Q: The target is a helix-turn-helix type 11 domain-containing protein from Actinomycetota: MHDYRLIGAKEVASKLGVSKGTAYRIIRDLNADMEAEGKKTIPGKVDEGKFMLAYFADLPGRSAGDER

The starting binder is this nanobody: QVQLVETGGGLVQAGGSLRLSCATSGFTFSDYVMGWYRQAPGKERELVASIANNGFAEYADSVKGRFTISRDNAKNTISLEMNSLKPDDTAVYYCNIRHIITRRRGNWGQGTQVTVSS

A model of the two together, with the target as the first chain:
Amino acid sequence: MHDYRLIGAKEVASKLGVSKGTAYRIIRDLNADMEAEGKKTIPGKVDEGKFMLAYFADLPGRSAGDER
Amino acid sequence: QVQLVETGGGLVQAGGSLRLSCATSGFTFSDYVMGWYRQAPGKERELVASIANNGFAEYADSVKGRFTISRDNAKNTISLEMNSLKPDDTAVYYCNIRHIITRRRGNWGQGTQVTVSS
């Protein structure tokens, strides 16, 4: 069972091999996407699922079709 | 322009091994998370393994312990070592990249076919 959890800049930096400053930028950008989707966010933290989907999940582009 | 070329697929018996290679060009290798994906007939493309610049790797549960992703920054390649292959691993395998800052994905190539017979 996967629980929802938030991760911070330290874990983002560790998983991507970037500076902590870059990790905060990434978190801000992902949270902007979530807010555009109508979801609430917390500064400096990001949903782990959103983060993993953005960088480590399946990347079909679009529904099994080619991207244009 | 980013280019990705998959090689190393083939026909193997169950329990066998293959090593896939992805030649990359047209980008700064360290700016990307890289991964191997597969698409079986009638299924959506799925992540198999991914690797960040610092070597942090994630694997689909179905391949953990059997597959190993690696990267060679000097040769601009990523590889997928596949051991203990099963018929369920039969698919076209693709590599791709995702830019850490912009999240822009590379274009999908033609992939390389892996067929595991029982």

A: Every structure and binding effect here is computed, not measured.

Q: Binder F56 rests against target K15 and F56, while binder R103 touches target L30 and Y55 and forms a salt bridge with target D33. What do F56D and R103N do?

A: Predicted affinity falls sharply, so the starting design remains the parent, the best design so far and the basis of the next mutant. No reliable bound arrangement emerges. Losing the ring, the salt bridge or both could be responsible.

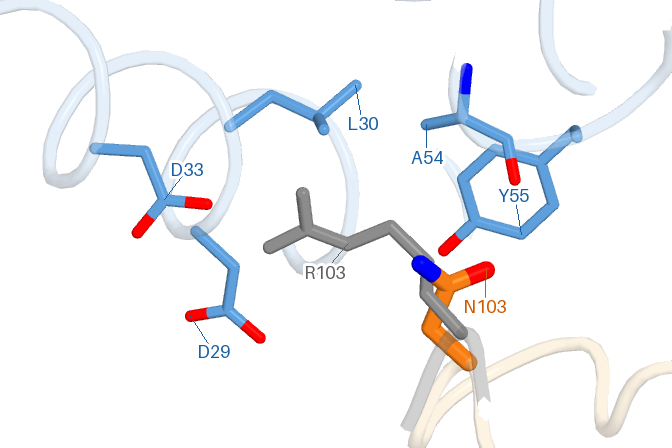
R103N beside target L30, D33 and Y55, with the old side chain gray, the new one orange and target residues blue. These views use one predicted model apiece and draw its polar contacts as dashes; some don't hold up in repeat predictions, and the text doesn't count them.

Q: Binder R98 hydrogen-bonds to the target A54 backbone and touches target Y55; binder I101 grazes target T22, R25, I26 and D29. What about R98M with I101E?

A: The pair is computed to be unfavorable, and the binder's placement becomes uncertain. Methionine cannot supply arginine's hydrogen bond, and glutamate may be repelled by target D29.

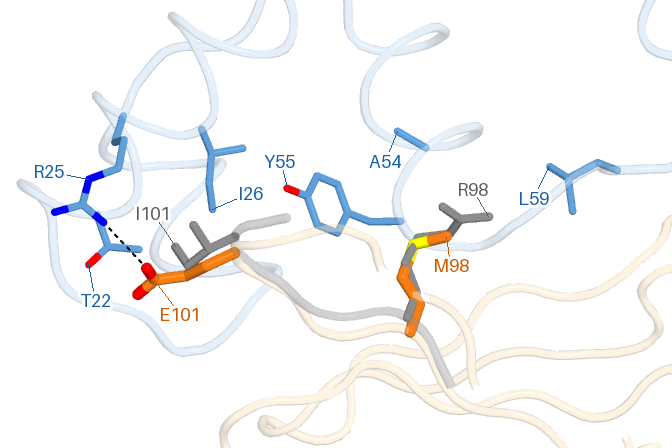
R98M and I101E with target T22, R25, A54 and Y55.

Q: And I101D with R103F, changing that grazing isoleucine and the arginine paired with target D33?

A: Predicted affinity falls steeply, with no dependable picture of the contacts. Phenylalanine cannot form the salt bridge, and aspartate may sit badly near acidic target D29.

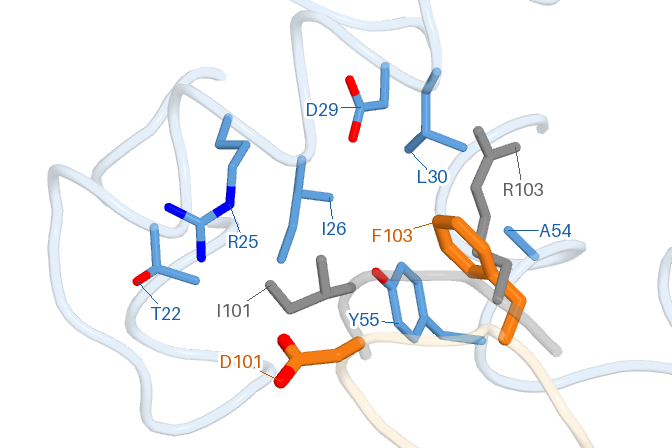
I101D and R103F with target R25, D29, L30 and Y55.

Q: Binder E58 pairs with target K15 and touches target M52. Binder I100 meets target V18, and its backbone hydrogen-bonds to target Y55. How do E58K and I100E fare?

A: They are computed to be strongly unfavorable, and the mutant cannot be placed reliably. Lysine plausibly repels target K15, while glutamate brings charge to a greasy spot.

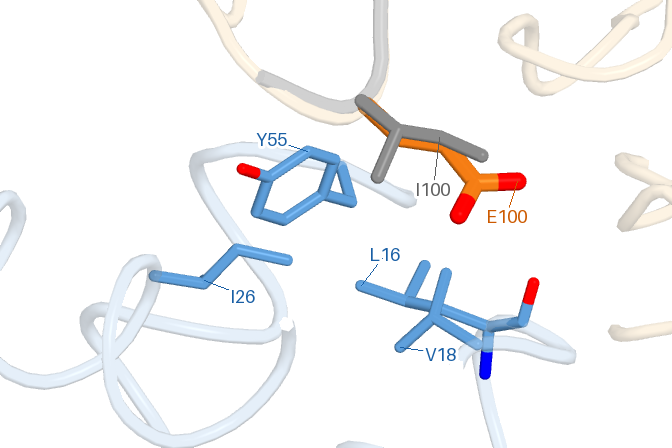
I100E, laid onto the parent's pose, with target L16, V18, I26 and Y55.

Q: Suppose I100W and R103Y put rings at the positions meeting target V18 and D33?

A: There is a large fall in predicted affinity. No clear binding mode appears, but tryptophan may be too bulky, and tyrosine lacks the charge to pair with target D33.

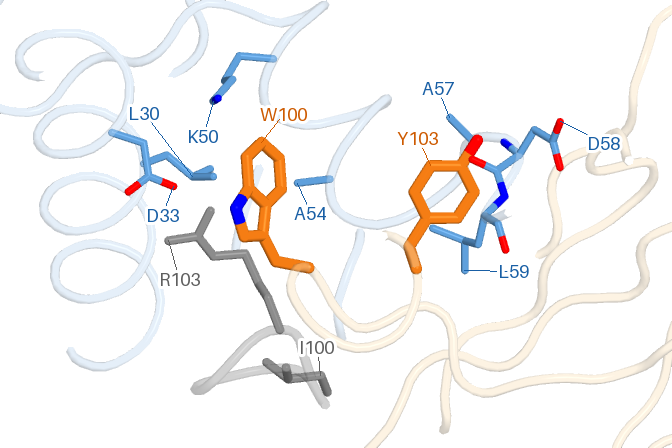
I100W and R103Y, laid onto the parent's pose, with target L30, D33 and A54.

Q: Binder N54 hydrogen-bonds to the target S14 backbone and touches target G17; binder F56 lies against target K15 and F56. What follows from N54K and F56H?

A: Predicted affinity rises, and this mutant becomes the parent. Both new side chains keep the old packing. The bond to target S14 goes, but binder N53 gains one to the target G17 backbone, so the loop may sit better. Neither swap can be credited alone.

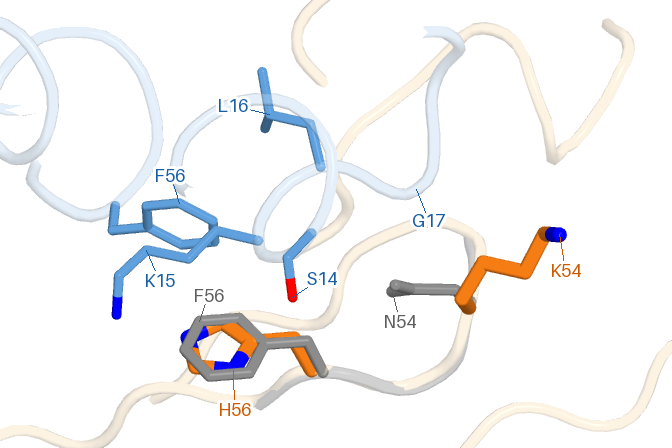
N54K and F56H with target S14, K15, G17 and F56.

Q: Binder K54 now touches target G17, and binder R105 brushes target D58 and A64. What of K54N with R105Y?

A: That combination is computed to be unfavorable. The bond to target S14 returns, the tyrosine bonds to the target D58 backbone and touches target P60, and binder R98 pairs with target D58. However, the binder shifts, losing its bond to target G17 and some packing against target Y55 and F56, which may outweigh those gains.

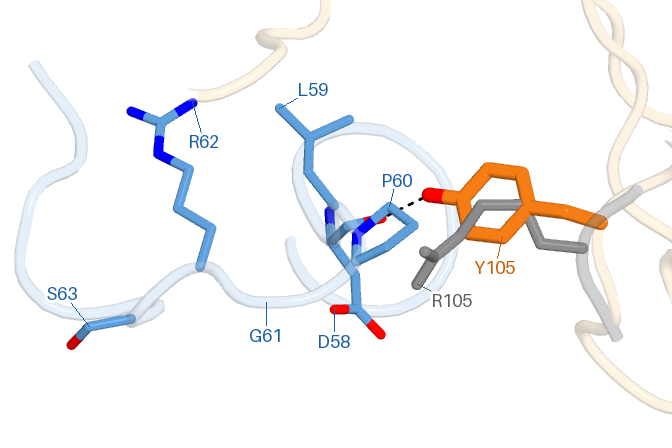
R105Y with target D58, L59 and P60.

Q: Binder H56 contacts target K15 and F56; binder E58 pairs with target K15 and touches target M52 and F56. What happens with H56Y and E58F?

A: The swaps are computed to be favorable, and both carry forward. Both rings meet target M52 and F56, with tyrosine also on target K15 and phenylalanine on target A57. Binder S50 gains a hydrogen bond to the target F56 backbone, though binder L47 leaves that residue. Covering this hydrophobic patch seems worth more than the lost salt bridge.

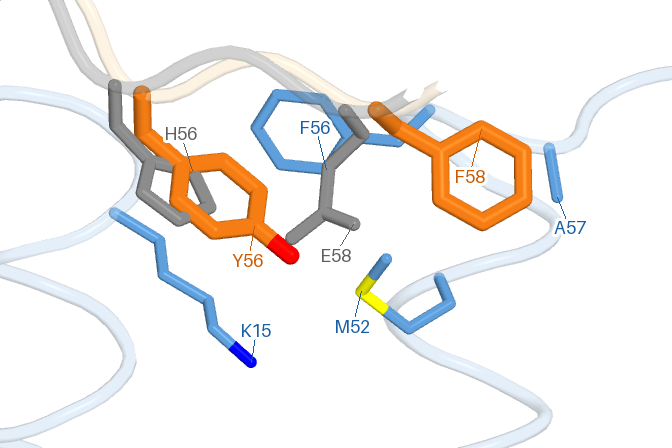
H56Y and E58F with target K15, M52, F56 and A57.

Q: Binder F58 covers target M52, F56 and A57, and binder R105 now forms a salt bridge with target D58. How about F58Y and R105Y?

A: Predicted affinity falls. Binder Y58 keeps the same neighbors, while binder Y105 hydrogen-bonds to target D58 and touches target P60. The cost may lie in losing the charge pair or in placing a hydroxyl on a hydrophobic patch.

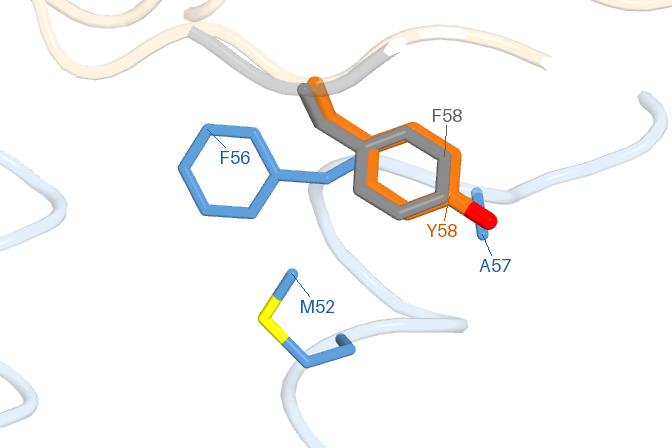
F58Y with target M52, F56 and A57.

Q: Binder S50 touches target F56 and bonds to its backbone; binder Y56 contacts target K15, M52 and F56. What do S50V and Y56W give?

A: A steep fall in predicted affinity. Valine loses the hydrogen bond, tryptophan misses target M52, and binder V33 and L47 leave target Y55 and A57, respectively. The larger side chains may crowd a close fit.

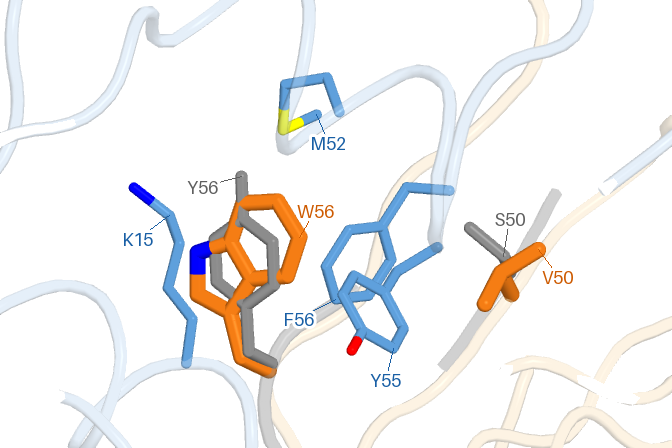
S50V and Y56W with target K15, M52, Y55 and F56.

Q: Take K54E and I100A, where the lysine touches target G17 and the isoleucine's backbone bonds to target Y55. What changes?

A: The mutant is computed to be unfavorable. Both interactions survive, and binder I101 even settles against target T22, so the contacts do not explain the result.

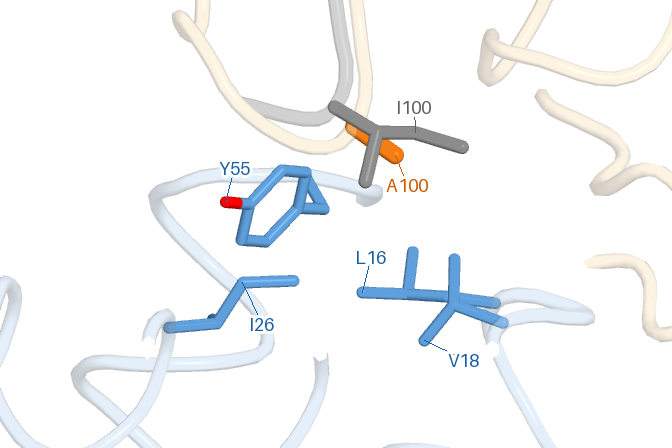
I100A with target L16, V18, I26 and Y55.

Q: Binder F58 spans target M52, F56 and A57, binder I101 skims target T22, R25 and I26, and binder R104 just reaches target R68. What about F58V, I101Y and R104Q?

A: Predicted affinity falls with these three. Valine retains only target F56, tyrosine rests on target T22, and glutamine makes no lasting contact. Reduced coverage of the hydrophobic patch is a likely contributor.

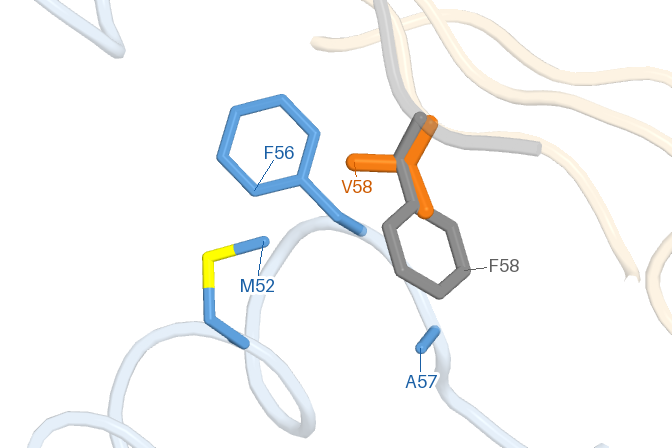
F58V with target M52, F56 and A57.

Q: Binder K54 sits on target G17, while binder R98 engages target A54, Y55 and D58. How does K54P with R98T turn out?

A: It is computed to be highly unfavorable. Proline still meets target G17, but threonine only grazes target A54, and binder S50 loses its hydrogen bond. Threonine probably lacks the reach and charge needed here, though proline could also strain its loop.

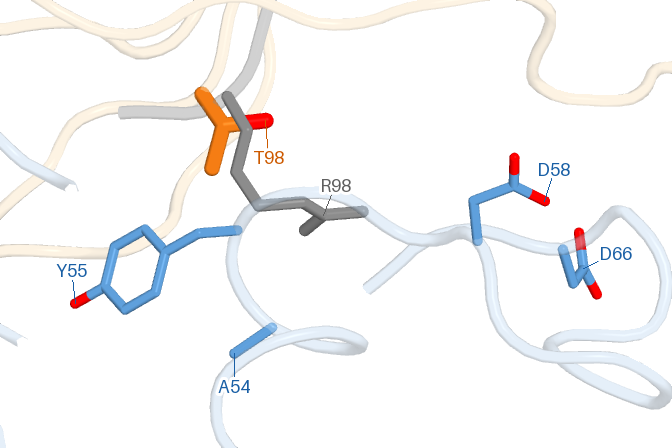
R98T with target A54, Y55 and D58.

Q: Binder I100 bonds through its backbone to target Y55, and binder R103 contacts target L30, D33 and Y55. And if they are swapped as I100M and R103K?

A: Predicted affinity falls. Methionine keeps the backbone bond and nestles against target L16, V18 and Y55, and binder I101 gains target I26. Lysine keeps the salt bridge but loses target L30 and Y55, suggesting that arginine's shape matters alongside its charge.

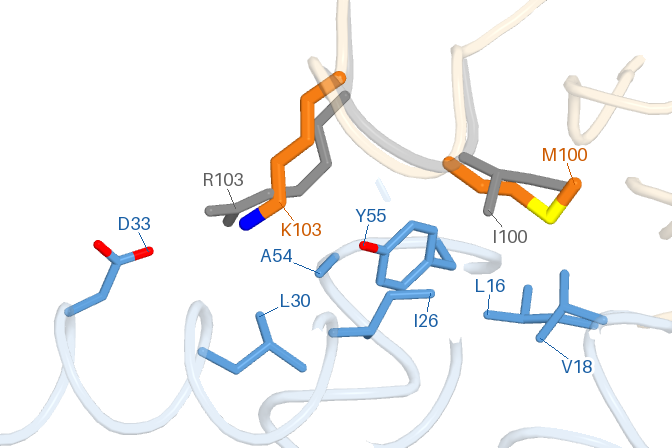
I100M and R103K with target L16, V18, L30, D33 and Y55.

Q: What about I101L, R103Y and R104P, replacing the partner of target D33 and the light contacts near target R25 and R68?

A: Together they are computed to be unfavorable. Leucine meets target R25, proline makes a backbone hydrogen bond with target G61, and packing appears at target L59 and P60. Yet tyrosine finds no stable partner and binder V33 leaves target F56, losses that probably count for more.

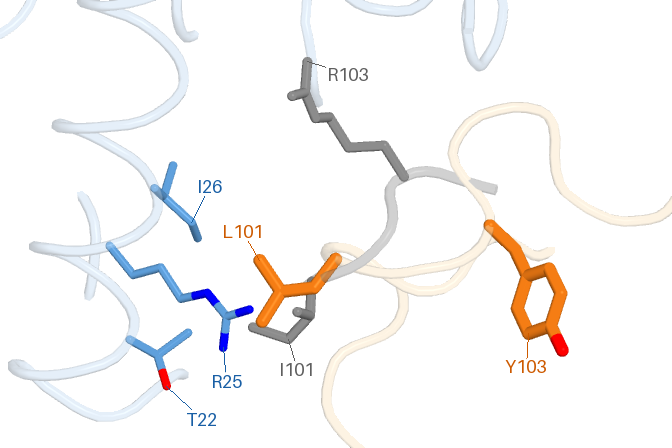
I101L and R103Y, with the parent laid onto the new pose, beside target T22, R25 and I26.

Q: Binder R98 bonds to target A54 and D58 and touches target Y55, which also bonds to binder I100's backbone. What comes of R98Y and I100V?

A: A fall in predicted affinity. Tyrosine lies against target Y55 and P60, and valine keeps the backbone bond while touching target L16, I26 and Y55. This apparently cannot repay the loss of arginine's polar bonds and of some packing by binder V33 and R103.

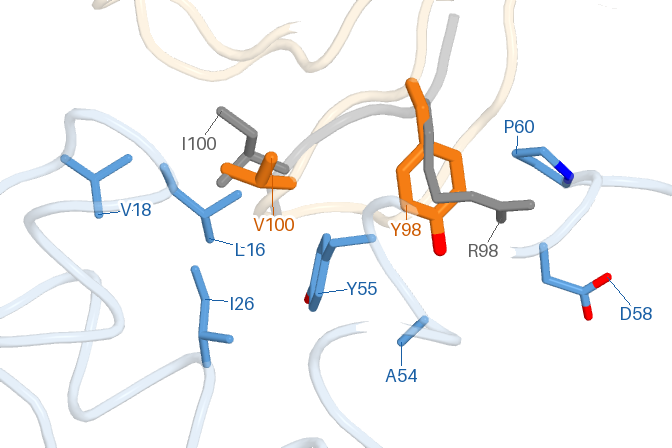
R98Y and I100V with target L16, A54, Y55, D58 and P60.

Q: Binder S30 has no consistent contact, binder A52 touches target L16 and F56, and binder N53 now only brushes target L16 and G17. What do S30T, A52G and N53V do?

A: Predicted affinity rises, and all three enter the parent. Threonine stays off the target and glycine makes only light contact, but valine rests on target G17 and forms a backbone-to-backbone hydrogen bond with target L16. Glycine may let the loop adjust to make that bond, though no swap is isolated.

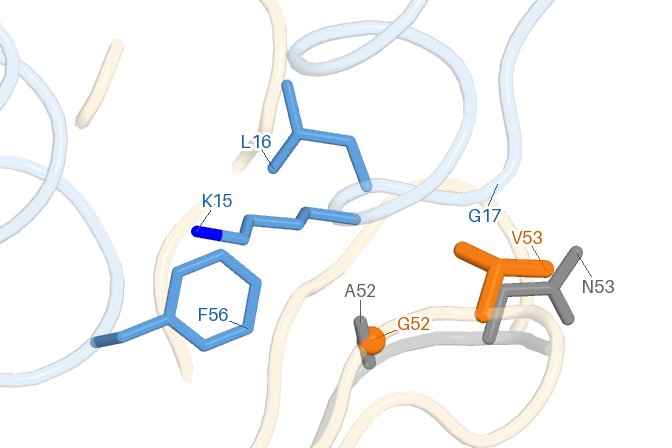
A52G and N53V with target K15, L16, G17 and F56.

Q: Binder S50 bonds to target F56, binder I51 grazes it, and binder F58 covers it along with target M52 and A57. How do S50F, I51L and F58E fare?

A: They are computed to be strongly unfavorable. Phenylalanine contacts target K15, M52 and F56, leucine has no steady partner, and glutamate pairs with target K15. The binder shifts and gains some contacts, but binder V33 leaves target Y55 and binder Y37 leaves target D58 and P60. A bulky ring replacing the hydrogen-bonding serine may force that move.

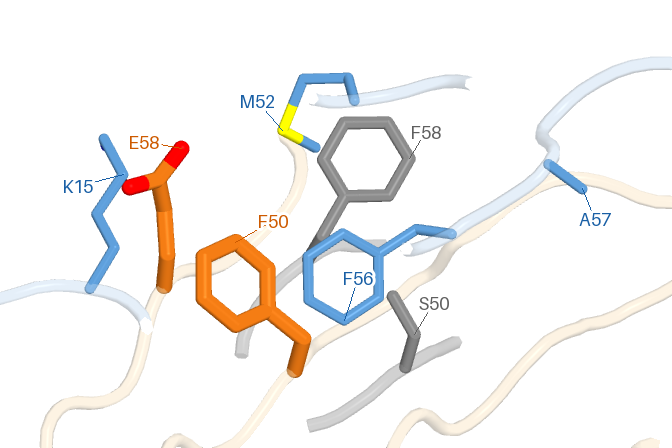
S50F and F58E with target K15, M52, F56 and A57.

Q: Which design is best overall?

A: The one carrying S30T, A52G, N53V, N54K, F56Y and E58F. Its predicted affinity is far above the start's, and its interface is modelled with confidence: QVQLVETGGGLVQAGGSLRLSCATSGFTFTDYVMGWYRQAPGKERELVASIGVKGYAFYADSVKGRFTISRDNAKNTISLEMNSLKPDDTAVYYCNIRHIITRRRGNWGQGTQVTVSS

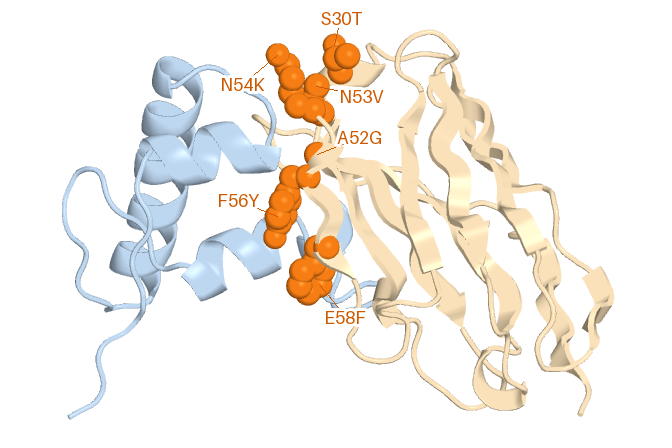
The whole final complex, with the target pale blue, the binder pale orange and side chains that differ from the start as orange spheres.

Q: What does this target want from a binder?

A: Since swaps always come in groups, preferences at single positions are inferences. The predictions favor aromatic binder Y56 and F58 over the patch around target F56, with a small hydrogen-bonding S50 beside them. They also favor binder G52, V53 and K54 along target L16 and G17, and a medium-sized hydrophobic I100 against target L16 and V18.

Binder R98, R103 and R105 combine packing with salt bridges to target D33 or D58, and every mutant replacing one is computed to be unfavorable. Binder V33 supports the contact with target Y55 and F56, while framework residues Y37, R45 and W108 meet target P60.

The predictions argue against bulk at binder position 50, a small or charged residue at 58, acids at 56, 100 or 101, and trading an arginine's polar bonds for extra packing.